# A nanobody against an archaeal MIP18 family-like protein

The target is an archaeal MIP18 family-like domain-containing protein: MTLKDNIMDKLRNIVDPHLDENIVDAGLIKDVKADKGVVSIVFQPTSPYCPMVSYFTNEIEKSVKSLKGVKKLKIKIE

The starting binder is a nanobody: QVQLQESGGGLVQAGGSLRLSCKASGITSGFVLTTWYRQAPGKERELVALIISDGVDYTVDSVKGRFTISRDNVQNTVYLEMNNLKPEDTAVYYCNARFEGDPPNYWGQGTQVTVSS

Modelled complex:
Amino acid sequence: MTLKDNIMDKLRNIVDPHLDENIVDAGLIKDVKADKGVVSIVFQPTSPYCPMVSYFTNEIEKSVKSLKGVKKLKIKIE
Amino acid sequence: QVQLQESGGGLVQAGGSLRLSCKASGITSGFVLTTWYRQAPGKERELVALIISDGVDYTVDSVKGRFTISRDNVQNTVYLEMNNLKPEDTAVYYCNARFEGDPPNYWGQGTQVTVSS
């Protein structure tokens, strides 16, 4: 219903294969803010392994930017 | 409409080899991430190997050097070559795939691998 709800639904399609669980239910999404089309997401991966971090940020970006109403997206890795 | 079909499992002696295939049909785009998992009786499903669209691959330590994952984008198939098989590799092997622009992750039905000593 809300943009934030739609963002969370999109993020639930992204699975961490090491955990065999989506990144939302696995607790890897620490914060999501959406205000007038400006979206910020805080993502904390369980592994510092570089190739998977880039995979996740690319998938988050593509999935969230596909939503109507998203004007700008910022992803912070913690 | 999208379907993943695993094949290539079977019974093999310890030290033997098998090549598993995961063939995608009904797709309109390419693989983004393909993952092989396995599940032995009474155990949690576990990651075995994965390959990302850019060609980066990873295998878990317990099978490193013995298993190789590869992809054929013309045939829409991902392979798991398993060499020097051990009884502890006995499990149902599942493929899971994500495709460009397609939100779901898809599962195959699994293929049994049994390694006897």

The site combines the target's helical residues N13, M52, Y55, E59, K62 and S63 with its loop residues I14, V15, P17, H18, D20 and P51. Numbering runs sequentially along each chain and follows no antibody scheme. All structures and binding effects here are computed, and none is measured.

Every replacement is in the binder. Each mutant is built on the running best, initially the starting nanobody, and compared with it.

## CDR1 and CDR2 at the target's prolines and Y55

What does L33I + I52D do? L33 in CDR1 rests against target P17 and Y55, and I52 in CDR2 also touches Y55. The pair is computed to be strongly unfavorable, leaving no reliable bound arrangement. A charge beside the aromatic ring may be costly, as may the altered branching at 33.

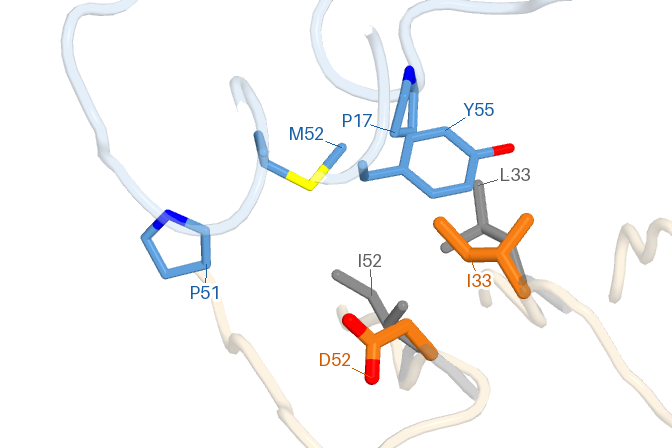
L33I + I52D is overlaid on the earlier pose near target P17, M52 and Y55, with old side chains gray, new ones orange and target residues blue. The close-ups each come from a single predicted structure, whose polar contacts are dashed; the text goes by what most predictions agree on, which may be fewer bonds.

Can L33K alone take over leucine's contacts with target P17 and Y55? The calculation heavily disfavors it and finds no dependable pose. Lysine's charged tip probably fits poorly between these largely nonpolar rings.

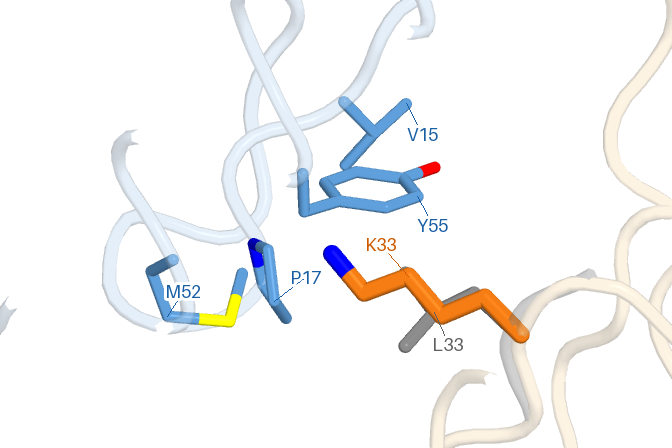
L33K is laid onto the earlier pose beside target P17, M52 and Y55.

How about L50I + Y58F, both in CDR2? L50 lies against target P17 and M52, while Y58 only grazes target H18. This mutant is predicted to destabilize the complex greatly, and its placement becomes uncertain. Both replacements look mild, but either the shifted branch or the missing hydroxyl could matter.

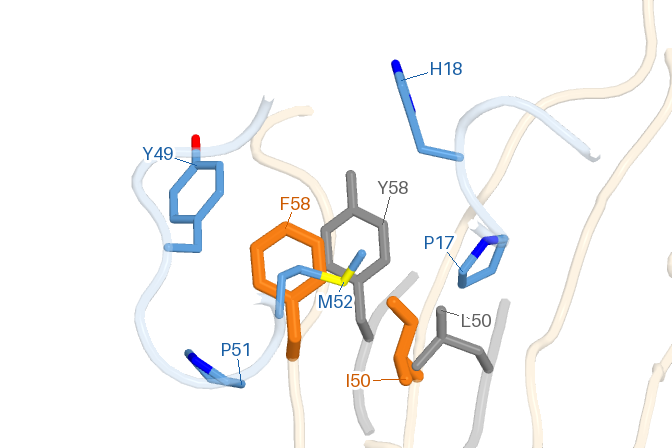
L50I + Y58F appears with target P17, H18, P51 and M52.

## CDR3 and its neighbors along the target's helices

What happens with R98W + E100W in CDR3? R98 hydrogen-bonds to the backbone of target N13 and forms a salt bridge with target E59, while E100 pairs with target K62. The result is computed to be very unfavorable, with no settled binding mode. Tryptophan cannot form salt bridges, which plausibly explains the loss.

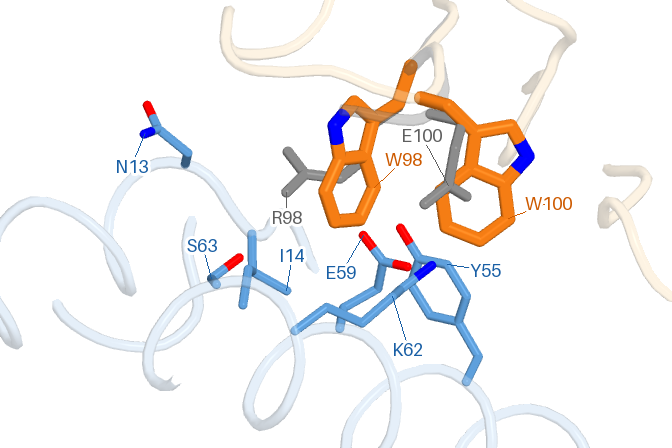
R98W + E100W is overlaid on the earlier pose near target N13, E59 and K62.

Do the shorter side chains of V32A + E100D suit the site? V32 in CDR1 leans on target Y55, and E100 bridges to target K62. The calculation disfavors this mutant. D100 keeps the salt bridge, but A32 hardly reaches Y55, and framework Y37 loses its contact with target D20. Thinner packing is a likely cause, though the replacements are not tested separately.

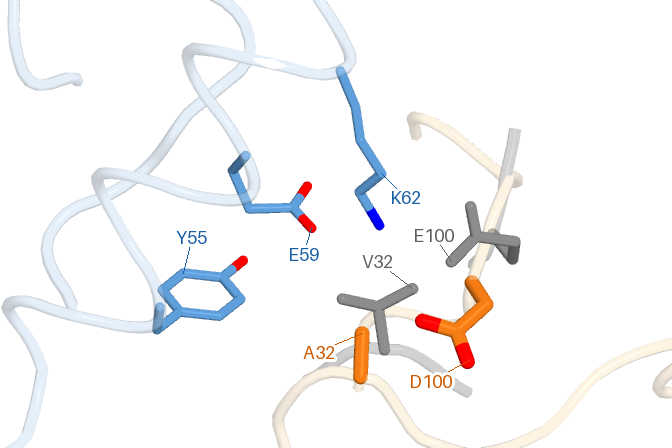
V32A + E100D is shown with target Y55, E59 and K62.

What comes of V56F + N105L? V56 in CDR2 touches target P51, and N105 in CDR3 hydrogen-bonds to the backbone of target N13. Together they are predicted to be severely destabilizing, and no trustworthy pose emerges. Phenylalanine may crowd the proline, and leucine's side chain cannot hydrogen-bond.

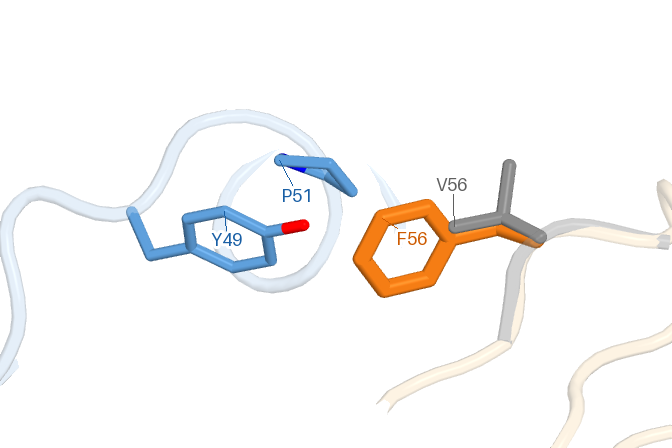
V56F is laid onto the earlier pose beside target Y49 and P51.

## Around target H18 and the helix bearing E59

How does L50W fare, where leucine contacts target P17 and M52? It is predicted to stabilize the complex, and becomes the running best. W50 keeps both contacts, reaches target H18 and P51, and hydrogen-bonds to H18. Elsewhere, binder V32 meets target E59, binder T35 meets target P17, and binder R98 gains a hydrogen bond to target S63. A broad ring with a polar group seems to suit this mixed surface.

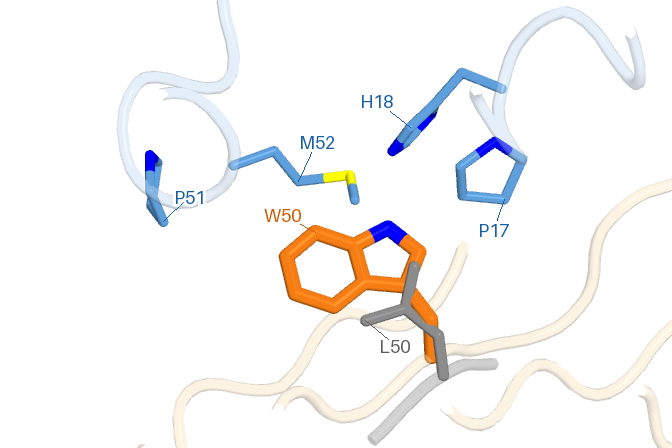
L50W is shown among target P17, H18, P51 and M52.

With W50 in place, what does R98Q do? Arginine now links target N13, E59 and S63. The replacement is strongly disfavored by the calculation, which cannot place the binder with confidence. Glutamine can hydrogen-bond, so arginine's charge or reach is probably what is missing.

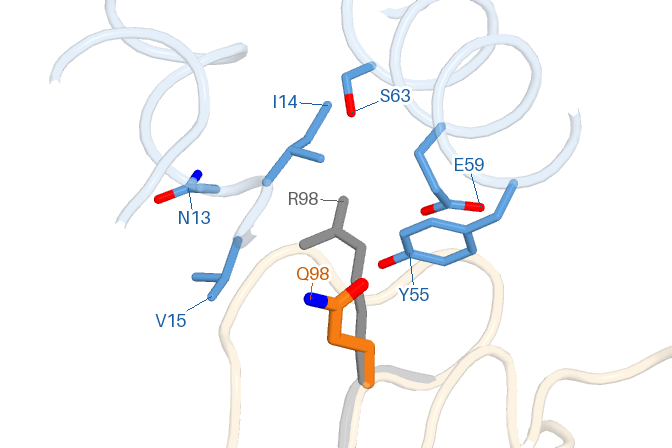
R98Q is overlaid on the earlier pose near target N13, E59 and S63.

And Y58H + D102N? Y58 now sits against target H18, while D102 in CDR3 forms a salt bridge with target K10 and touches and hydrogen-bonds to target S63. This mutant is computed to be far less favorable and has no reliable pose. Neutralizing D102 could be responsible, but so could shrinking the ring at 58.

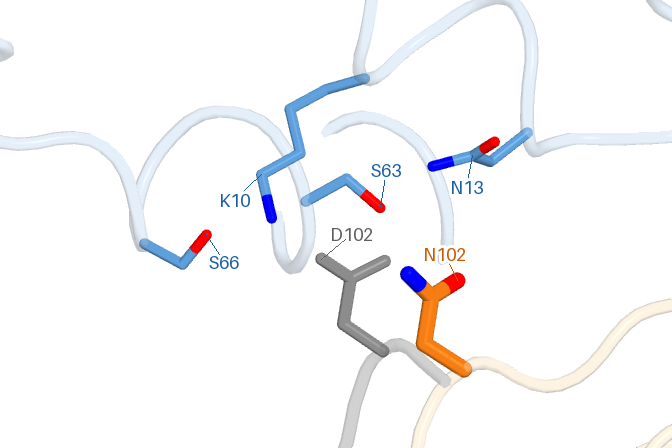
D102N appears with target K10, N13 and S63.

Does N105I matter, when asparagine here only brushes target N13 and V15? It is predicted to destabilize the complex sharply, leaving the pose unresolved. Such faint contacts do not explain the effect, though asparagine may help shape CDR3.

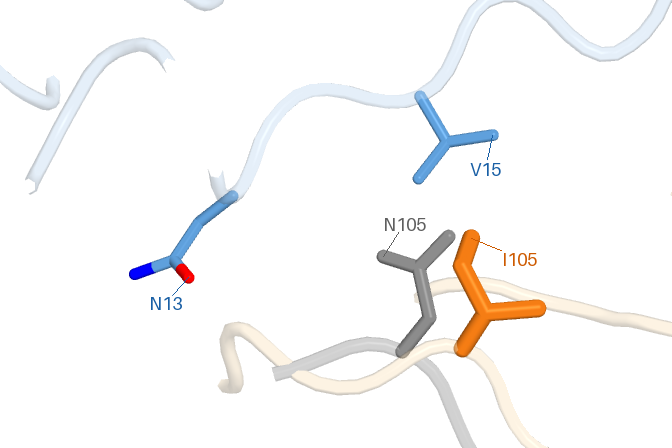
N105I is shown beside target N13 and V15.

What about L33K + D54Q? L33 now touches target P17, M52 and Y55, whereas D54 in CDR2 has no consistent partner. The calculation strongly disfavors the pair and yields no convincing complex. Given the earlier L33K mutant, lysine in this nonpolar patch is the likelier cause.

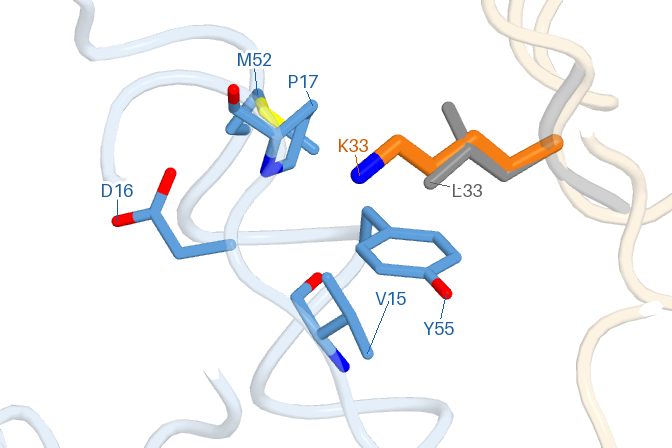
L33K is laid onto the earlier pose near target P17, M52 and Y55.

Can R98V stand in for the arginine that engages target N13, E59 and S63? It is computed to be highly unfavorable, and the binder finds no clear seat. Short, nonpolar valine presumably leaves those polar groups without a partner.

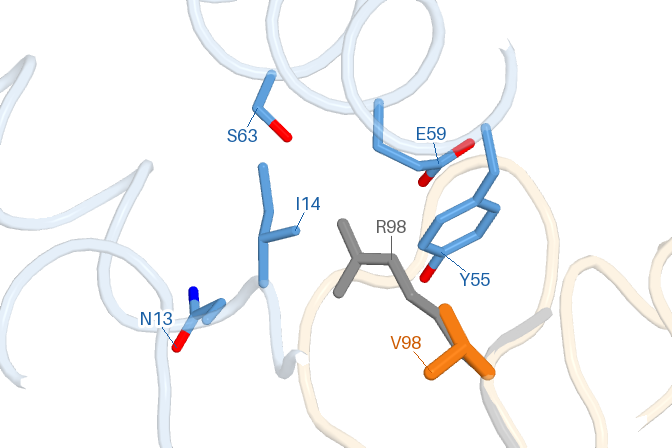
R98V is overlaid on the earlier pose beside target N13, E59 and S63.

What follows from L33I + Y58F? L33 contacts target P17, M52 and Y55, and Y58 contacts target H18. A large destabilization is predicted. I33 retains only P17, and F58 merely skims target P51. Binder T35 and Y37 lose their packing against P17, and binder D102 loses its bridge to target K10. The whole binder appears to shift, and either replacement could be the trigger.

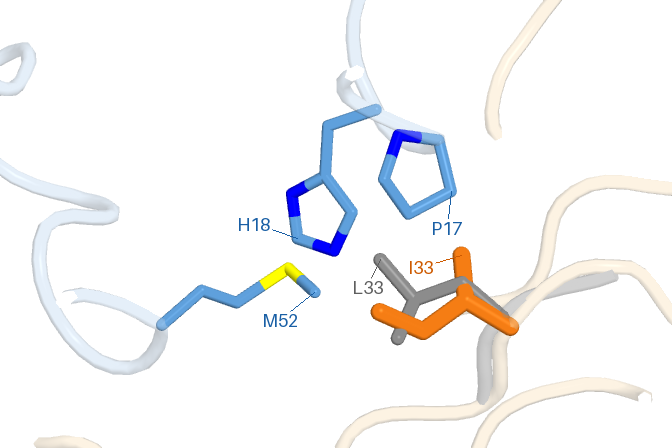
L33I is shown with target P17, H18 and M52, the old binder laid onto the new pose.

What does Y58I do by itself to the position facing target H18? The calculation disfavors it by a wide margin, with no dependable pose. Isoleucine may fit poorly alongside W50, although the contacts do not establish this.

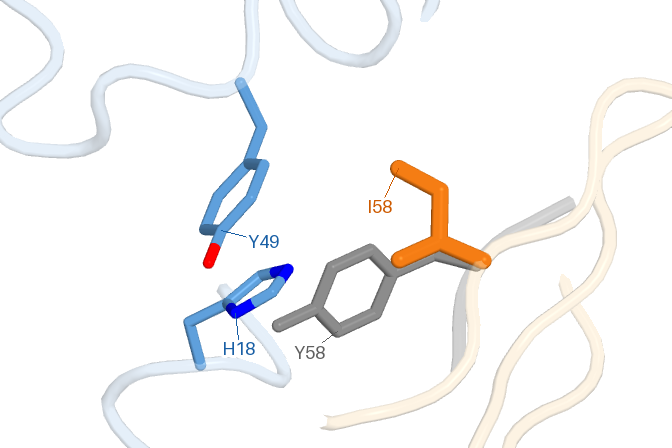
Y58I is overlaid on the earlier pose near target H18 and Y49.

How does D54S + R98N compare? D54 makes no lasting target contact, while R98 holds target N13, E59 and S63. The mutant is computed to be much less favorable, and its docking is uncertain. In line with the other replacements at 98, asparagine probably lacks the necessary length and charge.

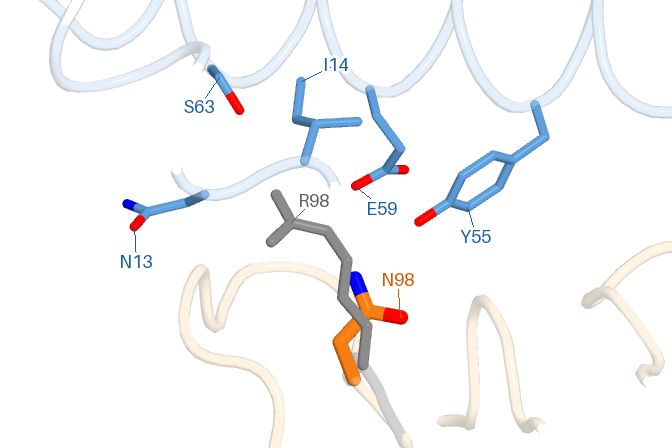
R98N is laid onto the earlier pose beside target N13, E59 and S63.

What of W50Y + Y58V? W50 covers target P17, H18, P51 and M52 and hydrogen-bonds to H18, which Y58 also touches. This pair is favored by the calculation and becomes the running best. Y50 keeps the hydrogen bond and all of that packing except P51, which V58 now contacts. Binder I52 also gains target M52.

The gain comes even though binder E100 approaches the like-charged target E59, and the binder-to-target contacts V32–E59, L33–P17 and R98–S63 disappear. Since Y58I alone fares badly, positions 50 and 58 may need to fit each other, but neither replacement can take the credit separately.

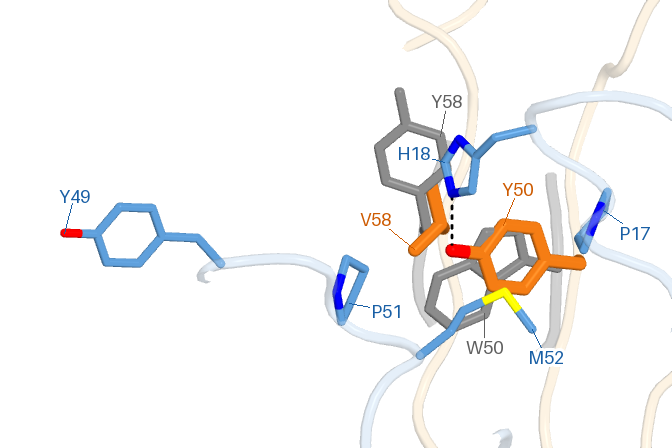
W50Y + Y58V appears among target P17, H18, P51 and M52.

## CDR3 near target N13, and CDR1 near M52

With Y50 and V58 carried forward, what does P103L do? This CDR3 proline makes only glancing contact with target N13. The replacement is predicted to destabilize the complex substantially. L103 finds no steady partner, and distant contacts rearrange: binder L33 trades target M52 for P17, binder I52 trades target Y55 for P51, and binder Y50 loses P17, whose backbone now hydrogen-bonds to binder Y37. Proline's rigidity may hold the loop in a shape that seats the binder.

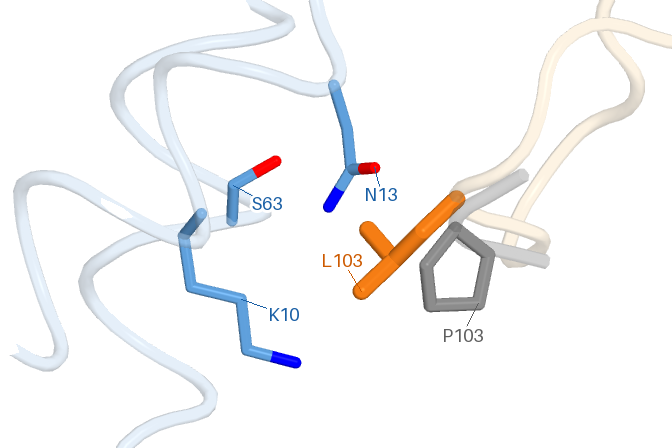
P103L is shown near target K10, N13 and S63.

What happens with L33I + R98Y? L33 rests on target M52 and Y55, and R98 engages target E59 and the N13 backbone. The combination is computed to be strongly unfavorable, without a credible pose. Losing arginine's charge could suffice, though isoleucine may contribute.

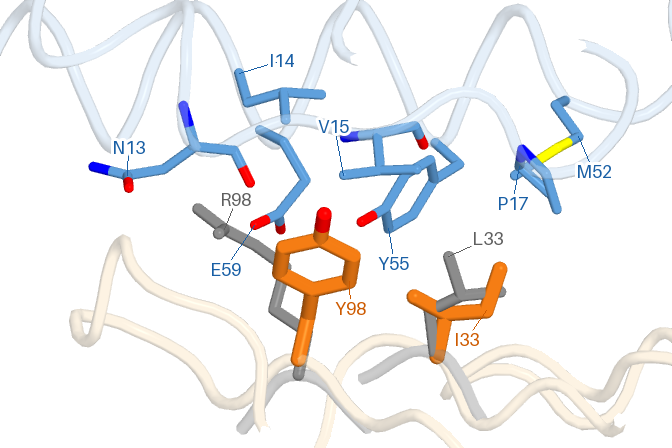
L33I + R98Y is overlaid on the earlier pose near target N13, M52, Y55 and E59.

## What this target wants from a binder

The best design overall carries L50Y + Y58V relative to the start. It is computed to be far more favorable than the starting nanobody, with a confidently predicted interface: QVQLQESGGGLVQAGGSLRLSCKASGITSGFVLTTWYRQAPGKERELVAYIISDGVDVTVDSVKGRFTISRDNVQNTVYLEMNNLKPEDTAVYYCNARFEGDPPNYWGQGTQVTVSS

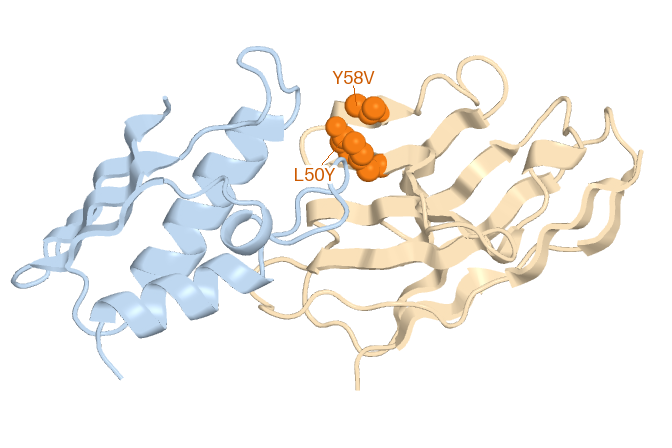
The final complex shows the target in pale blue, the binder in pale orange and the side chains that differ from the start as orange spheres.

The predictions favor nonpolar binder residues over target P51, M52 and Y55: V32, L33, I52 and, when paired with Y50, V58. At binder position 50 they favor an aromatic side chain that covers target P17 and M52 and hydrogen-bonds to H18. Framework Y37 and L47 also cover P17, and framework R45 pairs with target D20, although these positions are never varied.

Along the target's helices, the predictions favor keeping binder R98 for target E59 and the N13 backbone. An acidic binder residue at 100 pairs with target K62, and binder N105 hydrogen-bonds to the N13 backbone.

The calculation argues against lysine at binder position 33, neutral substitutes for R98, and aliphatic replacements of P103 or N105, however light their contacts look. Isoleucine at 33 is disfavored in every combination tried, and position 58 is best judged together with position 50.